# Fitting a nanobody to an archaeal exosome protein

The surface this nanobody covers on an archaeal exosome protein is rich in charged side chains. A helical stretch runs into a loop lined with aspartate and glutamate, a nearby strand presents a histidine and an arginine, and another loop adds an aspartate and a glutamine. The binder meets this patch mainly through two of its variable loops, CDR2 and CDR3.

The target sequence, which may be one domain of the protein: MVQVVSARISAIVHATENPEKVIYAMRQACPQELFQSKPERRGLRGHYGNEISTVTLSLRGRPAGLFFSHLARILPSGDRETLLNDLDTRLDEEGRLHLRLGKEQCFRGALRLKDQDPIKILVSFRKSSDPGLRLAEDIRQFLDIPLDHNGSPSDAKVR

The starting nanobody: ELQLVESGGGLVQAGGSLTVSCAASGRTFDITRMAWSRQAPGKERELVAGITRKGRIYYADTVKGRFTISRDNAKNTLYLQMNSLKPEDTAMYYCAASLEEGGLHLGPGWYWGQGTQVTVSG

Folding the sequences together gives this model.
């Protein structure tokens, strides 16, 4: 039911960090199909003259859907339950979902919800055929569906 | 520089009412969301209620129907009216505000006050 329109993945590169390691961490959150996607890096000057930059990967359409489905599959069950419980607080007024993954954990190949020094994820959805507040319910159903061994959703909600 | 100062806490008997306030100063025009959070001794801080710039309101299930969040934009003040207070509501109450777009998931990017203590005696 829920349809992903776009996803934006971003992270701060601190002055002491290697940008390639930050990009590597971001790619650990992505499925293999998105390996050819190229994040955009933009330089910023910090308050103390330190060089700070952002790295952003912007996905639209099918790539965005692949990313979100992959995230739902790989996120540990405890973190997925946290997301389901907190979902109403993670949606903004525009119906976009805001997630934060630990940058350090992603670098080590582990996806964890973490607020400190995050890889930020912003997911936008097309509203369902029924207007109103059904978006959160649709996202909850999508996230609550157990995945088969190939990472595809299954219909466990029948139970 | 956004600053938040809570006031109005105190001791109240179970079943009673109390209103806490949060005065905002500084970059108040940039505020996108405000919230009340609370922390009881030995427990994690929890979101109690929140309000967005466009007026979307959230309440935790534990306070729904008893607490009312409101904002006075002219005074840059956030309120939490607490009715039918229970000993379980005893906590330090913190005001929080964000300058970034997002939901009401609290985190390190939010500005916080120093808190005001609410104690409910049985």
């Amino acid at each position: 039911m829920v349809q992903v329109v776009s996803a934006r993945i971003s992270a701060i590169v601190h002055a002491t960090e290697n940008p390639e390691k930050v990009i590597y961490a971001m790619r650990q959150a992505c499925p293999q199909e998105l390996f050819q996607s190229k994040p955009e890096r933009r330089g910023l000057r910090g308050h103390y003259g330190n060089e700070i930059s952002t790295v952003t990967l912007s996905l639209r359409g099918r790539p965005a859907g692949l990313f979100f489905s992959h995230l739902a599959r790989i996120l540990p069950s405890g973190d997925r339950e946290t997301l389901l419980n907190d979902l109403d607080t993670r949606l903004d007024e525009e119906g976009r979902l805001h997630l934060r993954l630990g940058k350090e954990q992603c670098f080590r190949g582990a996806l964890r919800l973490k607020d400190q020094d995050p890889i930020k994820i912003l997911v936008s959805f097309r509203k369902s055929s029924d207007p109103g507040l059904r978006l959160a319910e649709d996202i909850r159903q999508f996230l609550d569906i157990p995945l088969d061994h190939n990472g595809s959703p299954s219909d466990a909600k029948v139970r | 520089e956004l600053q938040l100062v809570e006031s109005g806490g105190g001791l109240v008997q179970a079943g009673g009412s109390l209103t806490v306030s949060c005065a905002a100063s500084g970059r108040t025009f940039d505020i996108t969301r405000m919230a009340w959070s609370r922390q009881a001794p030995g427990k994690e801080r929890e979101l109690v209620a929140g309000i967005t710039r466009k007026g979307r309101i959230y309440y935790a299930d534990t306070v729904k129907g008893r607490f009312t969040i409101s904002r006075d934009n002219a005074k840059n003040t956030l309120y939490l009216q607490m009715n039918s207070l229970k000993p379980e509501d005893t906590a330090m109450y913190y005001c929080a505000a964000s300058l970034e777009e997002g939901g009401l998931h609290l985190g390190p990017g939010w500005y916080w006050g120093q808190g005001t203590q609410v104690t409910v005696s049985g």

Numbering runs sequentially along each chain and follows no antibody scheme. Every structure and outcome here is computed, and none comes from measurement. Each candidate is built on the parent sequence, meaning the best design so far, and compared with it.

## G103P/G107E

Swapping two CDR3 glycines for proline and glutamate gives a better predicted binder. Gly103 only grazes the target, whereas Pro103 rests against the target's Arg90 and His98. Gly107 is similarly remote, but Glu107 lies along target Arg100 and forms a salt bridge with it.

Proline can stiffen a loop while adding nonpolar surface, and glutamate complements arginine's positive charge. The swaps arrive together, so neither can claim the gain alone. Both enter the parent sequence.

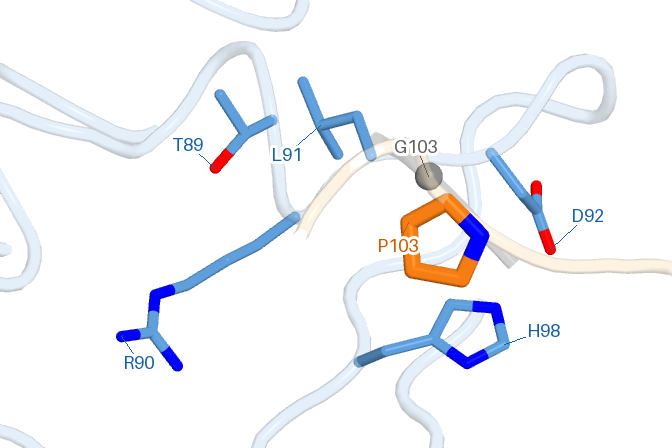
G103P beside target Thr89, Arg90, Leu91, Asp92 and His98, with the old side chain in gray, the new one in orange and target residues in blue. Dashes in these pictures mark polar contacts in a single prediction; the text follows the consensus of the predictions, so the two can differ.

## H105R

Arginine at CDR3 position 105 is computed to be strongly unfavorable. His105 nestles against the target's Thr89 and Arg90, hydrogen-bonds to Asp115 and makes a backbone-to-backbone hydrogen bond with Thr89.

Arg105 gains a salt bridge to target Asp86, but it loses those hydrogen bonds and brings positive charge close to Arg90. The binder's neighboring Leu104 also loses its backbone bond to Thr89. Repulsion and disturbed backbone pairing probably outweigh the new bridge, and His105 stays.

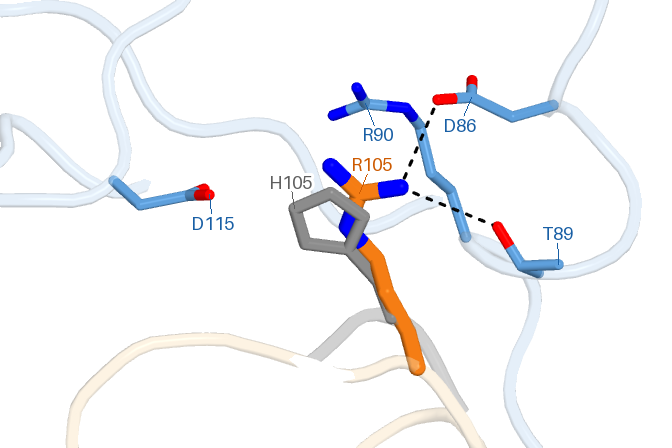
H105R with the target's Asp86, Thr89, Arg90 and Asp115.

## P103Q

With glutamine replacing Pro103, the candidate is a far poorer predicted binder. The proline sits against target Arg90 and His98, but the glutamine variant cannot be placed reliably, so there are no new contacts to compare. The loop may be intolerant of a long, polar side chain here. The parent keeps its proline.

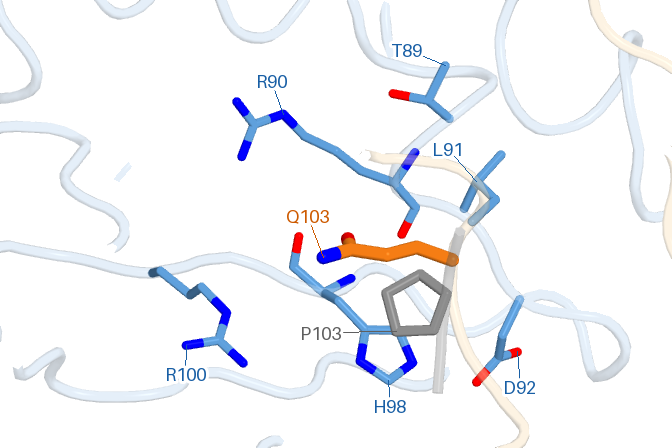
P103Q among target residues including Arg90, Asp92 and His98.

## E107D

Shortening Glu107 to aspartate carries a large computed penalty. Glutamate lies against target Arg100 and pairs with its charge, while the aspartate candidate yields no trustworthy binding geometry. The cause remains unclear, but negative charge alone is evidently not enough at this position. Glu107 remains.

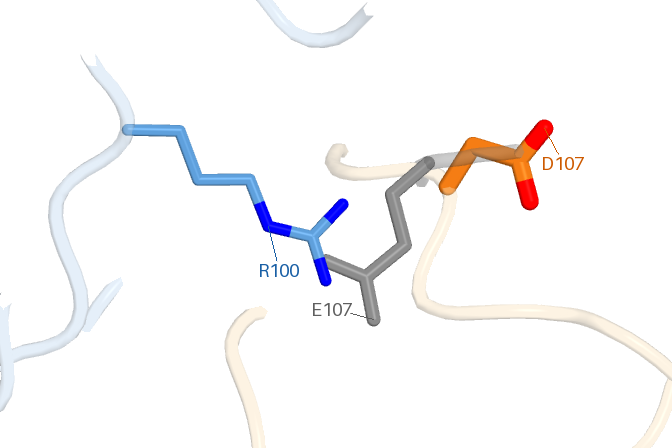
E107D next to the target's Arg100.

## G102Q

Glutamine in place of CDR3's Gly102 makes a much poorer predicted binder. The glycine only brushes target Asp92 and His98, and the variant's placement is too uncertain to interpret. Glycine may allow a turn or a close approach that a larger residue prevents, and the parent retains it.

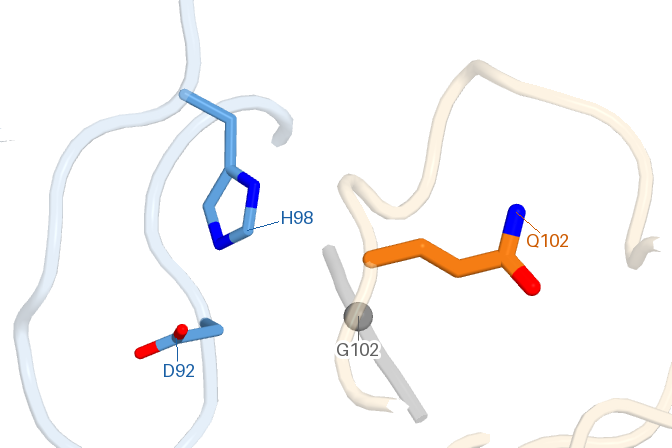
G102Q near target Asp92 and His98.

## R56L

In CDR2, exchanging Arg56 for leucine is computed to be favorable. The arginine hydrogen-bonds to the target backbone at Asp88 and Leu91. Leucine gives up those bonds and leans on target Glu93. Elsewhere, the binder's Pro103 gains contact with target Asp92, while its Glu107 loses the salt bridge to Arg100.

Even an acidic loop has carbon atoms for a nonpolar side chain to cover, and that fit may be worth more than hydrogen bonds from a long, flexible arginine. Leu56 is carried forward.

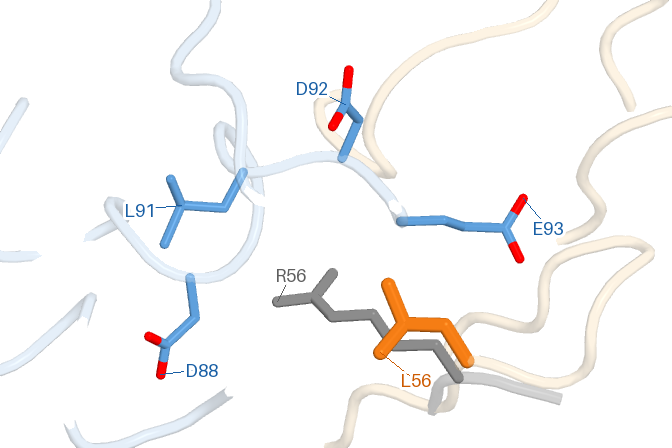
R56L with target Asp88, Leu91, Asp92 and Glu93.

## L56T

Threonine at the same position is a poorer predicted option. Like leucine, it touches target Glu93, and it adds a hydrogen bond there. The binder's Glu107 also recovers its salt bridge, and its Glu101 no longer sits close to the like charge of Glu93.

These apparent gains do not explain the result, though leucine's larger nonpolar surface might. Leu56 stays.

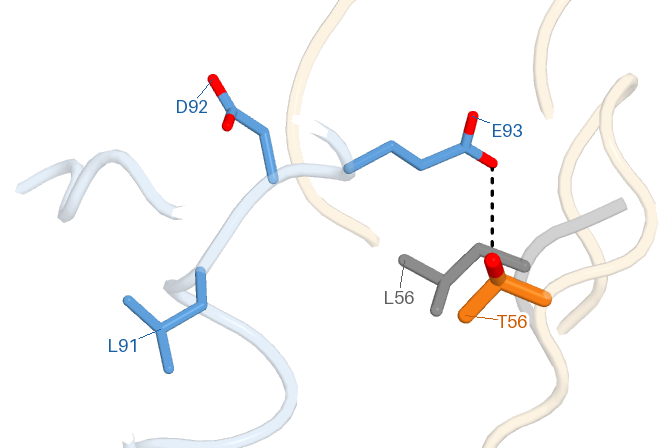
L56T alongside the target's Leu91, Asp92 and Glu93.

## H105R with Leu56 in place

On the updated parent sequence, H105R is again computed to be unfavorable, though less severely. This time Arg105 replaces histidine's hydrogen bond to target Asp115 with a salt bridge to the same residue. It still crowds the positive charge of target Arg90, and binder positions 104 and 105 again lose their backbone bonds to Thr89.

The same liabilities appear with different salt-bridge partners, which suggests that they drive the result. Histidine is kept.

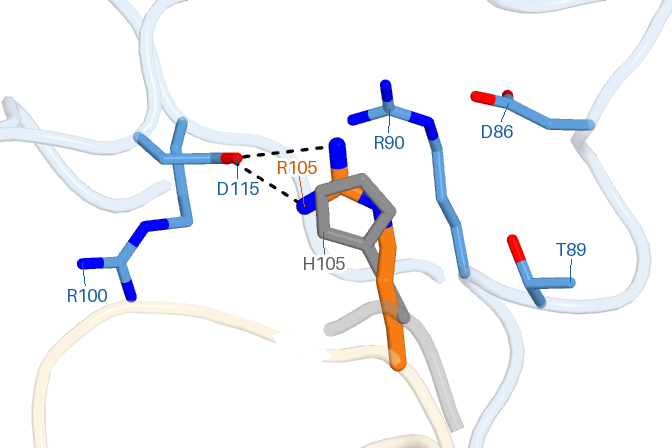
H105R amid target Asp86, Thr89, Arg90, Arg100 and Asp115.

## E101P

Proline at CDR3 position 101 leaves predicted binding about the same. Glu101 lies near the like-charged target Glu93, whereas Pro101 makes no lasting contact with the target. The binder's Glu107 regains its bridge to Arg100 as well. Tidier charge pairing brings no clear benefit here, so the parent is unchanged.

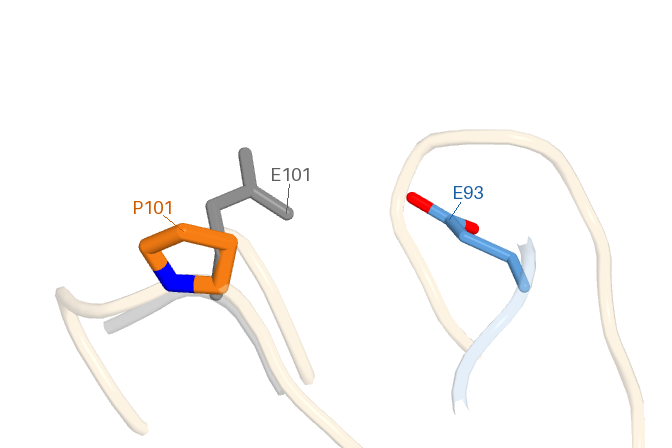
E101P and the target's Glu93.

## L106P/E107G

Putting proline at 106 and glycine at 107 produces a poorer predicted binder. Leu106 scarcely reaches target Asp115, while Pro106 makes a backbone hydrogen bond to Arg100. Gly107, however, keeps only a trace of glutamate's contact with that arginine.

The binder's Pro108 also trades target Gln116 for Arg100 and Pro118, and its Pro103 loses Asp92. The loop seems to settle differently, but the cost cannot be assigned to either swap. Neither is kept.

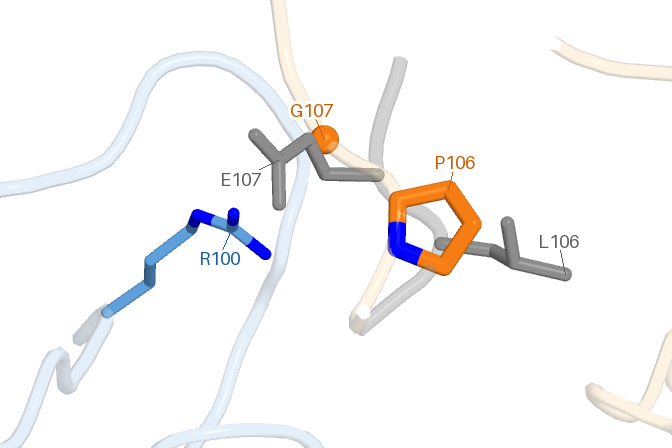
L106P/E107G beside target Arg100.

## Y58Q

Replacing CDR2's Tyr58 with glutamine is computed to be highly unfavorable. Tyrosine lies against Asp88 and Thr89 on the target helix. Glutamine exchanges that contact for a hydrogen bond to the Asp88 backbone, and the binder's Glu107 bridges to Arg100 again. A flat ring probably covers this helix in a way that a slender, flexible side chain cannot. Tyr58 remains.

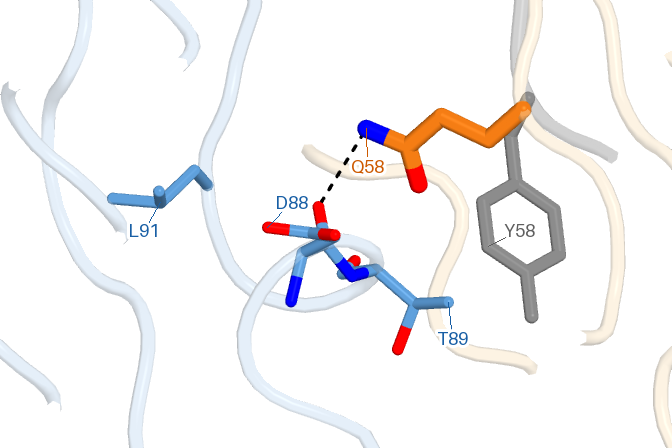
Y58Q with the target's Asp88, Thr89 and Leu91.

## G55P

Proline in place of CDR2's Gly55 yields a better predicted binder. Glycine just skims target Glu93, and proline has no persistent target contact at all. Next door, however, the binder's Leu56 now reaches target Asp92 too.

The benefit is probably indirect: proline restricts the backbone and may hold CDR2 in a shape that seats the leucine well. Pro55 joins the parent sequence.

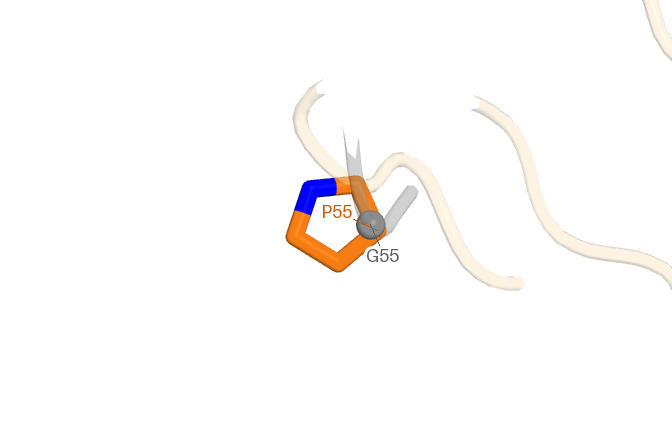
G55P, with no target residue near enough to be drawn.

## Y58H

Histidine at position 58 is computed to be roughly neutral. It keeps tyrosine's contact with target Thr89 and lets go of Asp88. Together with the glutamine result, this suggests that an aromatic ring against Thr89 is the feature that matters. With no clear gain, the parent keeps tyrosine.

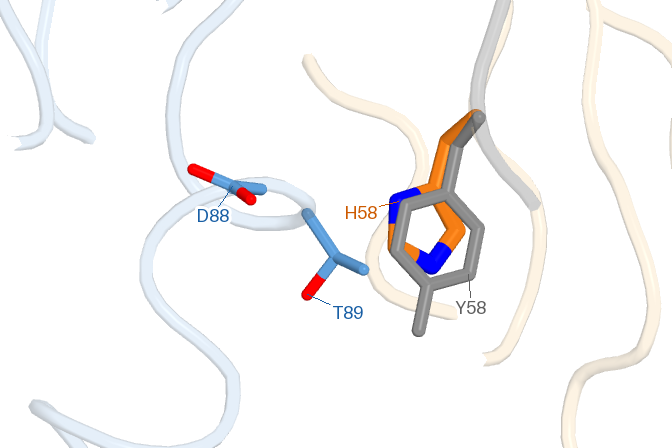
Y58H beside target Asp88 and Thr89.

## T52W

Enlarging CDR2's Thr52 to tryptophan makes the candidate a poorer predicted binder. Threonine hydrogen-bonds to target Glu93. Tryptophan does too, and it also presses against Asp92 and Glu93.

Its neighbors in the binder lose out: Lys54 gives up its backbone hydrogen bond and close contact with Glu93, and Leu56 comes off Asp92. The bulky ring appears to displace contacts that the loop already makes. Thr52 stays.

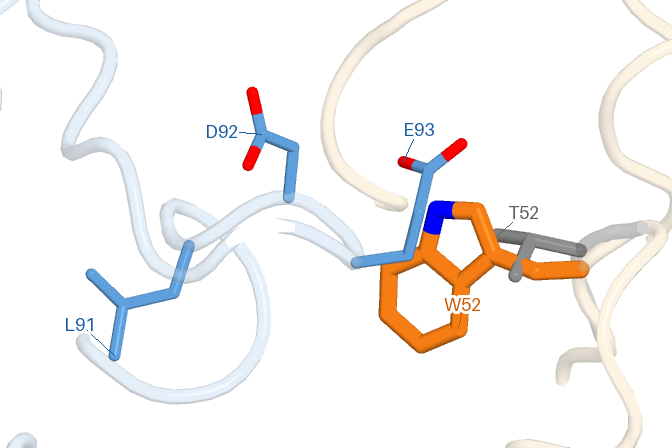
T52W near the target's Leu91, Asp92 and Glu93.

## L56R

Restoring arginine at 56, now beside Pro55, is computed to be unfavorable. Arg56 recovers its hydrogen bonds to the target backbone at Asp88 and Leu91 and still touches Glu93. It lacks leucine's contact with target Asp92, however, and the binder's Pro103 loses that residue too. Covering the acidic loop again seems preferable to making those bonds, and leucine is retained.

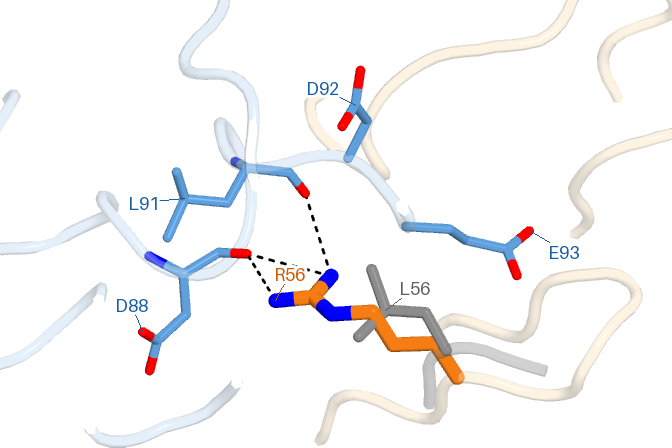
L56R among target Asp88, Leu91, Asp92 and Glu93.

## P108N

Asparagine at CDR3 position 108 gives a poorer predicted binder. Pro108 rests on target Asp115 and Gln116, which Asn108 hardly reaches. The binder's His105 also loses its hydrogen bond to Asp115, so the proline may both supply contact and help position the loop. It stays in the parent.

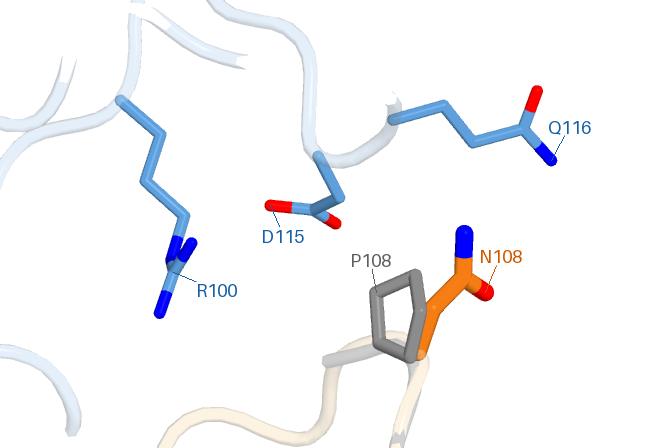
P108N with the target's Arg100, Asp115 and Gln116.

## T52H

Histidine at position 52 is computed to be strongly unfavorable. It lies against target Asp92 and Glu93 but lacks threonine's hydrogen bond to Glu93, and the binder's Leu56 and Pro103 both lose contact with Asp92.

Both rings tried here appear to crowd their neighbors, and the missing hydrogen bond may explain why histidine costs more than tryptophan. Threonine is kept.

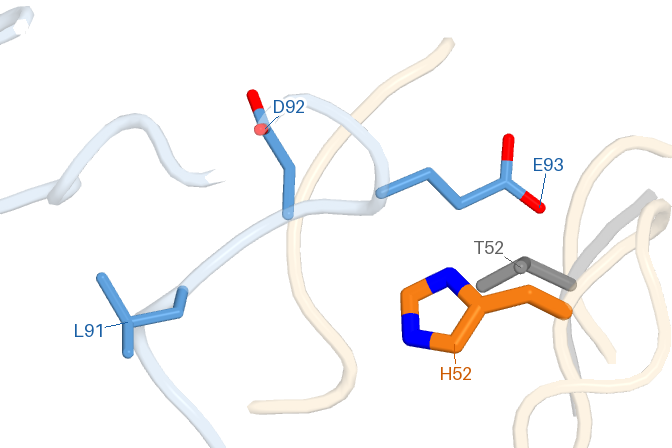
T52H alongside target Leu91, Asp92 and Glu93.

## G55P/R56L/G103P/G107E

The best design overall carries these four swaps. It is a far better predicted binder than the starting nanobody, and its interface is modelled with confidence.

Its sequence: ELQLVESGGGLVQAGGSLTVSCAASGRTFDITRMAWSRQAPGKERELVAGITRKPLIYYADTVKGRFTISRDNAKNTLYLQMNSLKPEDTAMYYCAASLEEGPLHLEPGWYWGQGTQVTVSG

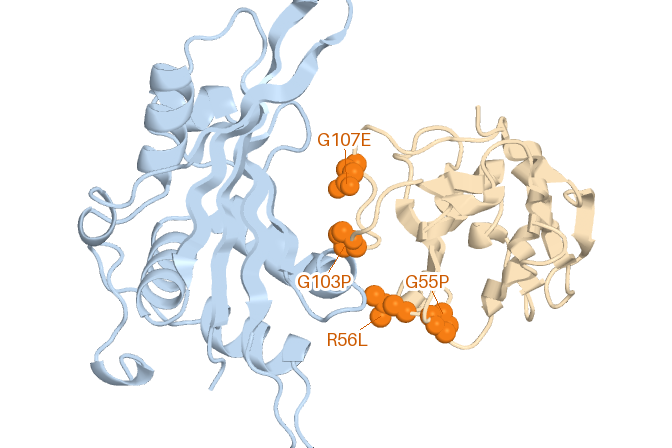
The whole final complex, with the target in pale blue, the binder in pale orange and side chains that differ from the start as orange spheres.

## What this target wants from a binder

Against the target's acidic loop, the predictions favor a compact, well-shaped CDR2. The binder's small Thr52 hydrogen-bonds to Glu93, supported by backbone hydrogen bonds involving Arg53 and Lys54, and Lys54 pairs with target Glu94. Proline suits position 55, and nonpolar leucine at 56 covers target Asp92 and Glu93. Position 58 does best with a ring, either tyrosine or histidine, against target Thr89, which the binder's framework Leu47 also touches.

In CDR3, the predictions favor backbone bonds from Leu104 and His105 to target Thr89, with the histidine also bonding to Asp115. They prefer glycine at 102, proline at 103 against target Arg90 through Asp92 and His98, glutamate at 107 along Arg100, and proline at 108 on Asp115 and Gln116. The Glu107 salt bridge appears dispensable, since the best design lacks it.

The predictions disfavor bulky rings at binder position 52, arginine or threonine at 56, glutamine at 58, 102 or 103, arginine at 105, aspartate at 107 and asparagine at 108. Charged as this surface is, they tend to reward a close fit and intact backbone pairing with Thr89 over an extra salt bridge or hydrogen bond.